Engineer: A glutamate surrounded by leucines stands out on the strands of our target, YwpF, an uncharacterized protein from Bacillus subtilis.

The target sequence is: MKTFKLVDLNVERVDKEEQSIEQFPLIDGLIINKEDGENHWLIEALVQKEHLSFFEQLQNSQSEAKVFVTITKKSNRPAQLTAAVKNIVKLEESIQVLLYGQMVTRKQQGTETILESLVKEGYTGTKLIEAFKQKL

The starting minibinder, 91 residues long, is: SKEAARRFYVRVLRRVAKSDDDKVALKALIELVKAALKRAAGTDEEPSPEQERNIGWIAQRMLSRVREGRRSGNEEAGVEAALAQLLMVLQ

Predicted structure:
């Protein structure tokens, strides 16, 4: 198990009418790699109490969401998880939100992006496979 | 049992919440996290230096939650926040 400072948190909205990723300013944050061979990660985020309804709605949906985290330094490249809200603890002026999920590997993200761009360029069948291999 | 362990964690966290000495409180939380991790793993093995650093970081976050609860006049919410973090780490 390895622990890191969580310095930025962005969560995809499930409401299709507002197709966006919402940033949640962190009062404090911690992210934990379980190192369990299943790529599970734990997120603890302390945010302003005004965000309670968003996280309660996400928790009640029992759905996973795309989550983007910046670890250690704000200048680092964001990482993507698929995670669910497991617990919300209300404090006086803030809430603690606990999320649990799986880190989407850099290879998975890169692979999907490459394939999508090649399909958009019109590559199909054997040509698609060959073009994909050249970009690995 | 899991229920008995949970009651023990709450007891320690409540004691920490009443302590005015952050160094003493942090030491107590470090020992709590170590004991909880050893219990969860079924081992008496001492943590490595890297594991010690991770335990220290977790303990510091737990203390921060307890202190925010106390500062804001809701001590039990701070204890609950720290407990939730510990239990999620043990998951």

How do they meet?

Analyst: Every structure and binding outcome here is a computer prediction, with nothing measured. That glutamate is target E44. From binder helix 3, R65 forms salt bridges with it and target D28, while R61 also pairs with D28. Binder N54 and I58 meet the target's N-terminus, and helix 4 lies across target L42, V89 and L98.

Engineer: The first round mutates the binder with S72K, E80I and A81I. What happens?

Analyst: Predicted affinity is much lower, so the starting design remains the baseline. Originally, binder S72 touches target E92, while E80 and A81 rest on target V89. The mutant has no reliable placement. Branched isoleucine may crowd the space that alanine fits, but no single mutation is isolated.

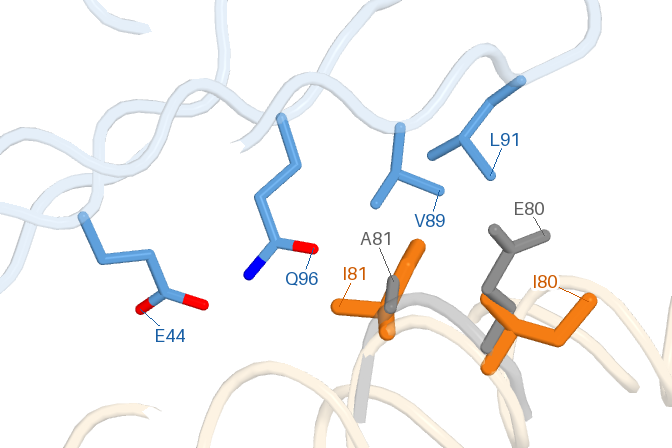
A81I and E80I near target E44, V89, L91 and Q96, with old side chains gray, new ones orange and target residues blue. These views use one predicted model apiece and draw its polar contacts as dashes; the text follows the consensus of the predictions, so the two can differ.

Engineer: What about E50Q, G78L and V89F?

Analyst: They lower predicted affinity and are dropped. Binder V89 sits against target M1, while E50 and G78 only graze target K2 and L91, respectively. Extra bulk on helix 4 could interfere, though the new arrangement is too uncertain to tell.

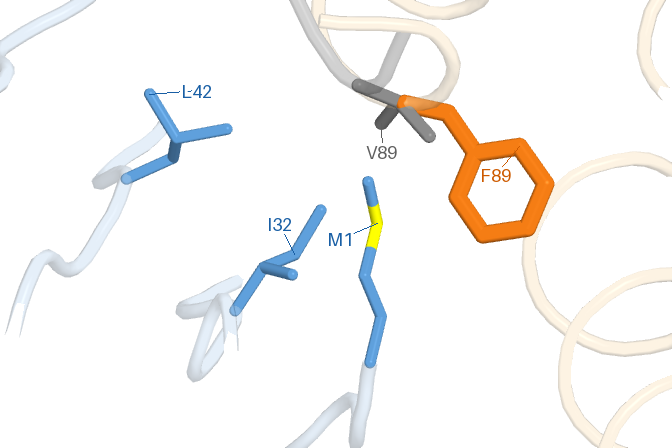
V89F beside target M1, I32 and L42.

Engineer: How do P49E, Q85R and M88F fare?

Analyst: Predicted affinity is about the same, and the baseline stands. On helix 4, R85 gains a salt bridge to target E44, and F88 extends methionine's packing to target K86, L99 and Y100. Binder position 49 makes no lasting contact. Meanwhile, binder R61 loses target G29 and L30, so gains and losses may cancel.

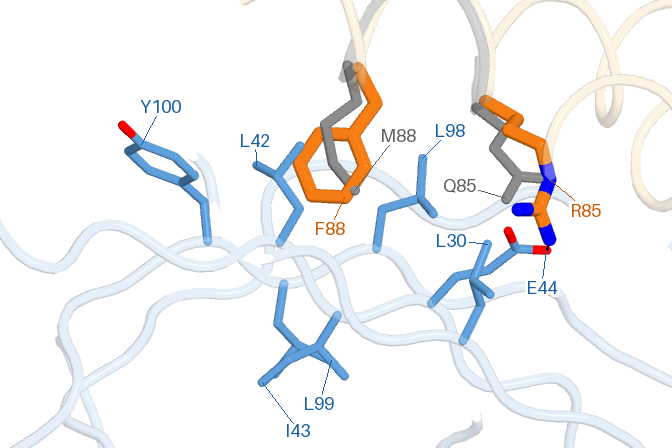
M88F and Q85R with target residues including L42, E44, L98 and Y100.

Engineer: And N54K, A81S and Q85H?

Analyst: Predicted affinity falls, so none is kept. Binder N54 hydrogen-bonds to target M1 and T3, in a space that long, charged lysine may not suit. Serine also makes binder position 81 polar where it faces target V89. Any blame is an inference, since the mutant's position is unresolved.

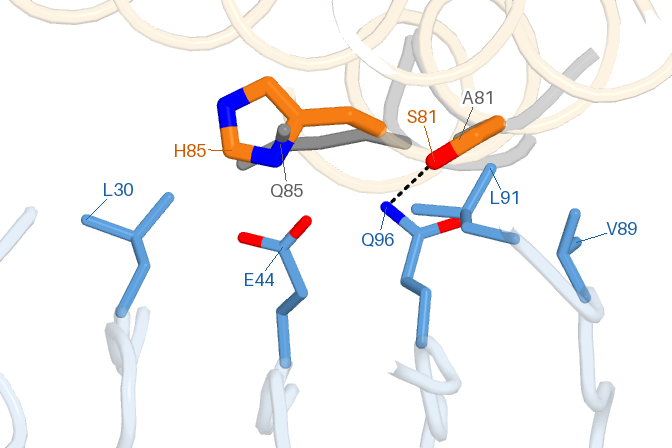
Q85H and A81S near target L30, E44, V89 and Q96.

Engineer: What comes of E50Y, I58M and E80F?

Analyst: The result is lower predicted affinity, with no change of baseline. Binder I58 normally nestles against target M1 and T3. Flexible methionine might fit less neatly, or the new aromatic rings might intrude near target K2 and V89. There is no dependable structure to decide between these ideas.

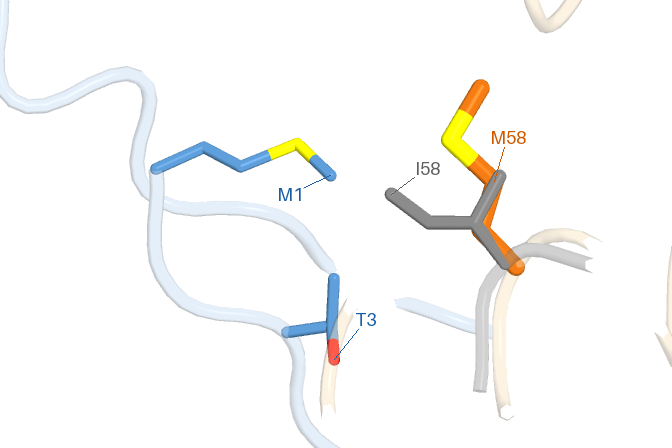
I58M beside target M1 and T3.

Engineer: Suppose the mutations are N54E, A81V and Q85K?

Analyst: Predicted affinity drops sharply, and the set is discarded. The complex cannot be modelled with confidence. This round again enlarges both binder N54, beside target M1 and T3, and binder A81, which lies against target V89, so either could be responsible, as could the lysine.

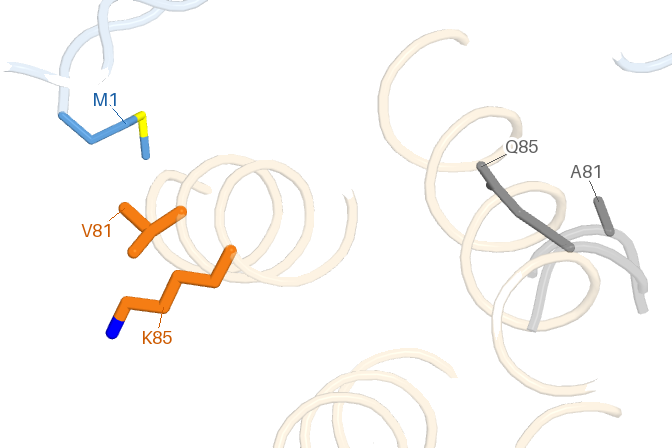
A81V and Q85K with target M1, the old binder overlaid on the new pose.

Engineer: What do R61D, E68L and L90W do?

Analyst: They leave predicted affinity roughly level and are not adopted. The binder sits differently, however. Its position 61 gives up the salt bridge to target D28, position 68 leaves target L91 and S94, and W90 meets target T3. With the pose changed, this says little about whether R61 is dispensable in the original one.

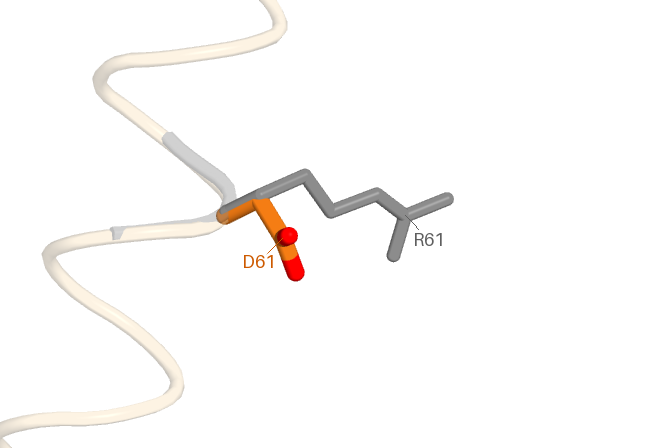
R61D, with the old binder overlaid on the new pose and no target residue near enough to draw.

Engineer: How about S72N, G73L and A84E?

Analyst: There is little change in predicted affinity, so the baseline holds. Binder E84 hydrogen-bonds to target N87, which alanine only brushes. Binder N72 still touches target E92, and L73, in a loop, has no lasting contact. The loss of binder R65's bridge to target D28 may offset the new bond.

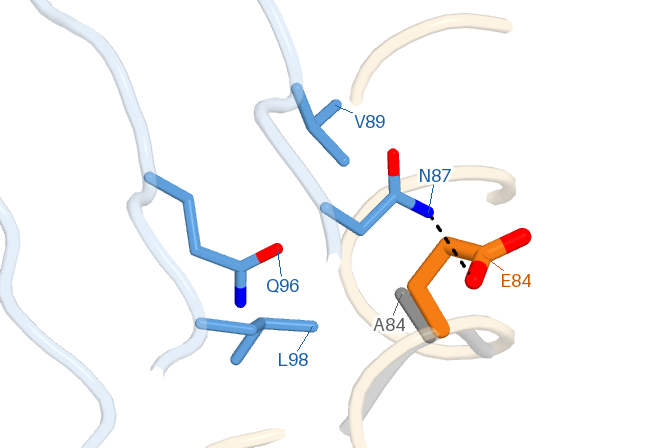
A84E among target N87, V89, Q96 and L98.

Engineer: Where do R65N, E68V and V89Y lead?

Analyst: To lower predicted affinity, and they are left behind. Neutral asparagine cannot reproduce binder R65's salt bridges to target D28 and E44, nor can valine's side chain replace E68's hydrogen bond to target S94. Tyrosine, like the earlier phenylalanine, may be too large beside target M1. Without a trustworthy pose, the cause stays open.

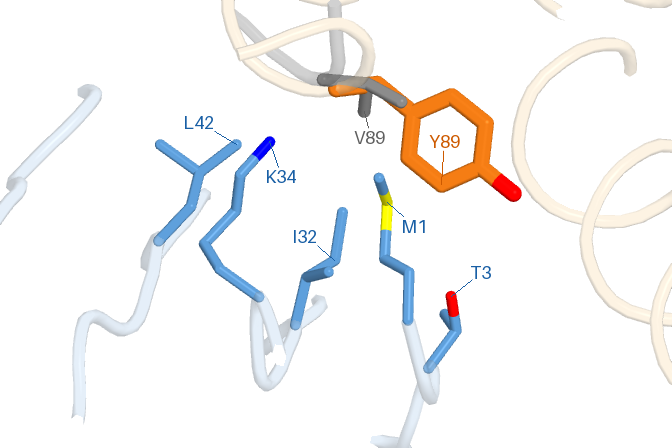
V89Y near target M1, T3, I32, K34 and L42.

Engineer: What follows from V16A, A84S and M88A?

Analyst: Predicted affinity is higher, and all three enter the baseline. Binder S84 hydrogen-bonds to target N87. Binder A88 keeps target L42, trades L98 for K86, and makes a backbone hydrogen bond to K34. Binder Q91 also bonds to target K86. A smaller residue at 88 may let the helix end settle closer, though the credit belongs to the set. Position 16, on helix 1, makes no steady contact.

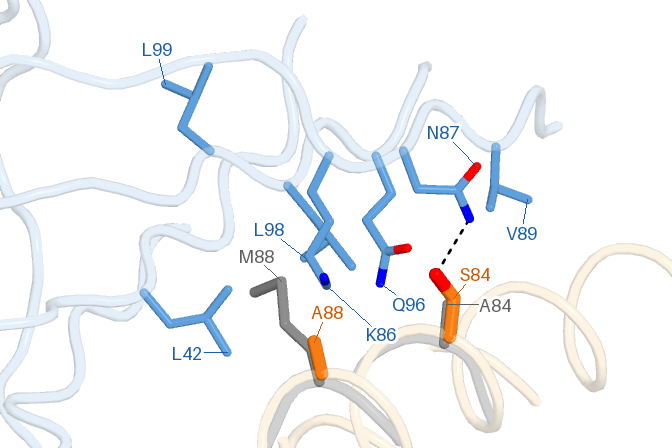
M88A and A84S with target L42, K86, N87 and L98.

Engineer: What is the effect of N54Q, R61I and A77M?

Analyst: Predicted affinity is lower than the new baseline's, so they are rejected. Isoleucine lacks the charge that pairs binder R61 with target D28. Glutamine lengthens binder position 54 against target M1, K2 and T3, and methionine adds bulk where A77 skims target V89, K90 and L91. Any of these could matter, as the mutant's placement is uncertain.

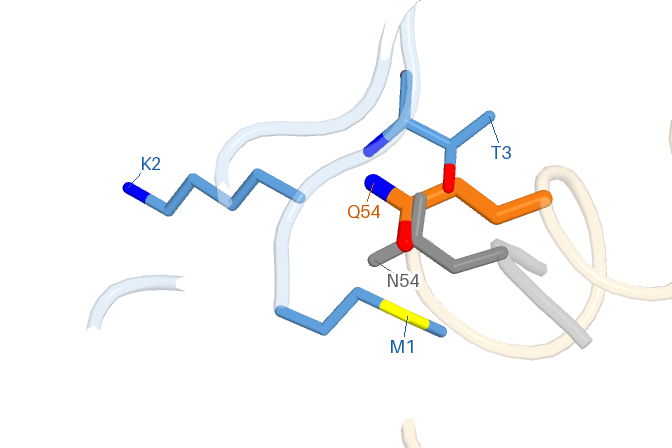
N54Q beside target M1, K2 and T3.

Engineer: And E50D, N54A and W57R?

Analyst: Predicted affinity is much higher, making this the baseline. Binder A54 gives up asparagine's hydrogen bonds and simply rests on target M1. Binder R57 touches target L30 as tryptophan does, and D50 remains marginal. Further along helix 3, R61 gains a salt bridge to target E44, while R65 loses its bridge to target D28 and bonds to Q96. The helix may be seating itself better, but these modest shifts do not fully explain so large a gain.

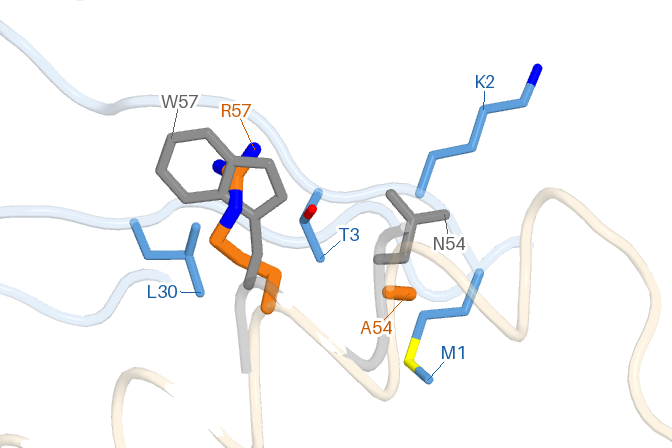
N54A and W57R with target M1, K2, T3 and L30.

Engineer: How does the design respond to D50V, S72R and G78R?

Analyst: With far lower predicted affinity, so the baseline is unchanged. Beforehand, binder D50 lies at the edge of target M1 and K2, S72 touches target E92, and G78 just reaches target L91. Arginine may not fit where glycine does, and valine removes a negative charge near a lysine. No reliable structure supports either guess.

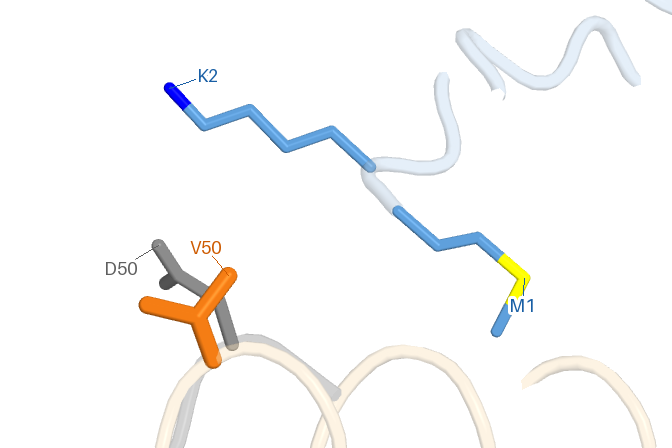
D50V near target M1 and K2.

Engineer: What about I30R, A54N and Q85R?

Analyst: Predicted affinity hardly moves, and they are not carried forward. Binder N54 recovers its hydrogen bonds to target M1 and T3, and R85 replaces glutamine's hydrogen bond to target E44 with a salt bridge. Binder position 30, on helix 2, stays off the interface. Binder L37 and I58 lose packing on target M1 and I32, respectively, which may offset the polar gains. This also cautions against crediting alanine 54 alone for the earlier jump.

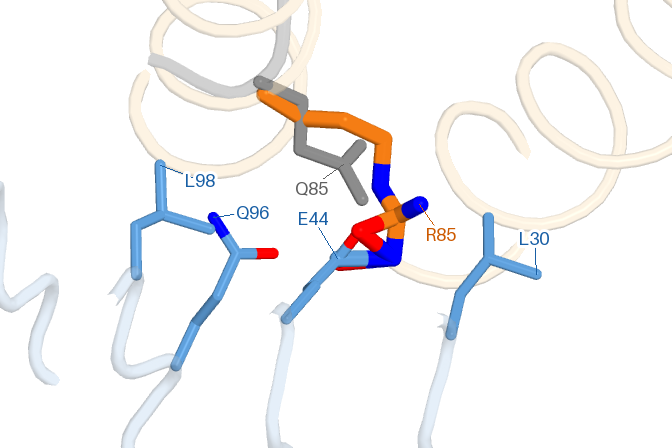
Q85R among target L30, E44, Q96 and L98.

Engineer: What happens with R65L, R67M and Q85L?

Analyst: Predicted affinity rises, and the baseline takes all three. Binder position 65 loses its salt bridge to target E44 and now only brushes the surface. Binder L85 lies against E44 without glutamine's hydrogen bond, while position 67 makes no regular contact. Binder R61 adds packing on E44, and A77 on target L91. Leucines plausibly suit the hydrophobic surroundings of E44 as long as R61 answers its charge.

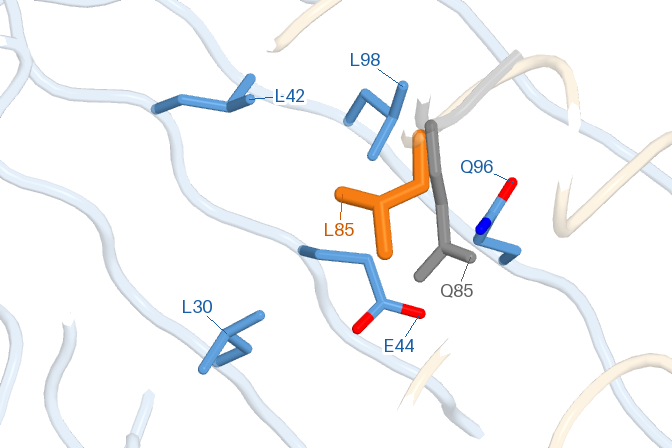
Q85L with target L30, L42, E44, Q96 and L98.

Engineer: How do D50E, L65R and M67R turn out?

Analyst: Predicted affinity is slightly lower, so the baseline stays. Binder R65 again bridges to target D28 and E44, but A54 loses target M1 and A77 loses target L91. Binder E50 adds a salt bridge to target K2 while approaching the like charge of target E35. The extra ion pairs apparently bring no net benefit, though the difference is small.

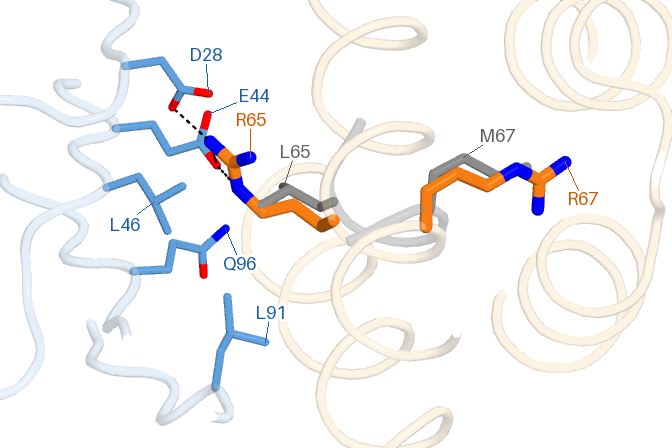
L65R and M67R with target D28, E44, L46, L91 and Q96.

Engineer: And M67R, E80K and L90A?

Analyst: Predicted affinity is essentially unchanged, and the set is not kept. Binder K80 leans on target V89 just as glutamate does, suggesting that the side chain's carbon stem matters more than its charge. Binder position 90 still only grazes target K34, and position 67 remains uninvolved.

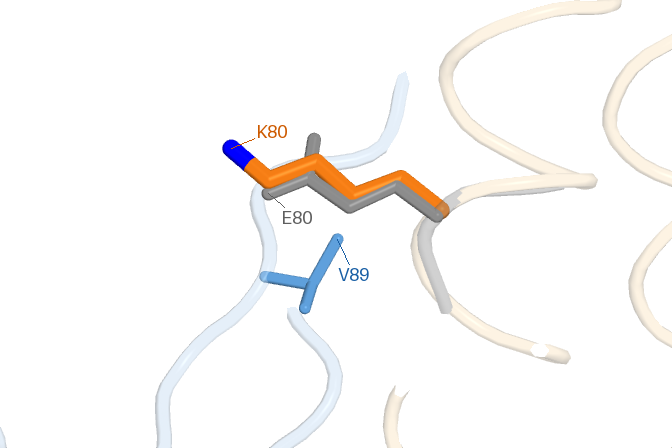
E80K against target V89.

Engineer: What do A77Y, E80V and A88Y give?

Analyst: Lower predicted affinity, so the baseline is retained. Binder Y77 loosens alanine's contact with target L91, V80 stays on target V89, and Y88 adds target L98. Elsewhere, binder A54 leaves target M1, R61 leaves target L30, and Q91 loses its bond to target K86. The two rings may prop the helices away from their best fit.

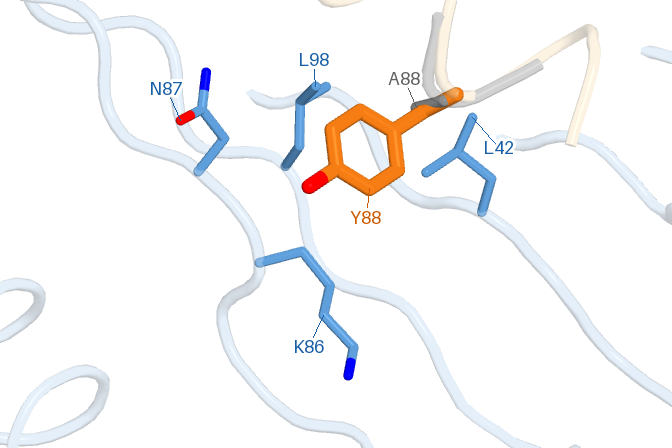
A88Y beside target L42, K86, N87 and L98.

Engineer: Which design is best overall?

Analyst: The one carrying V16A, E50D, N54A, W57R, R65L, R67M, A84S, Q85L and M88A. Its predicted affinity is far higher than the starting design's, and its interface is modelled with confidence.

Its sequence is: SKEAARRFYVRVLRRAAKSDDDKVALKALIELVKAALKRAAGTDEEPSPDQERAIGRIAQRMLSLVMEGRRSGNEEAGVEAALSLLLAVLQ

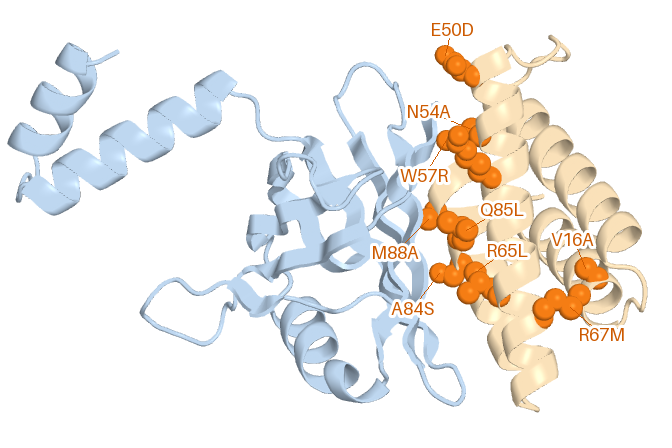
The whole final complex, with the target pale blue, the binder pale orange and side chains that differ from the start as orange spheres.

Engineer: So what does this target want from a binder?

Analyst: The predictions favor two helices fitted closely over its strands, with the caveat that every mutation is judged in a group. On binder helix 3, that means arginine at 61 to pair with target D28 and E44, and D50, A54, R57 and I58 along the target's first three residues. Asparagine also appears acceptable at 54. Leucines at binder 65 and 85 are favored around target E44, where further salt bridges show no advantage.

On helix 4, the predictions favor small residues: alanine at 77, 81 and 88 against target L91, V89 and L42, respectively, glycine at 78, and serine at 84 to bond with target N87. Binder valine 89 suits target M1, and position 80 seems to accept a long side chain of either charge. The things to avoid are side chains longer than asparagine at binder 54, added bulk at 77, 78 or 81, and aromatic rings at 89, since every round containing one has lower predicted affinity.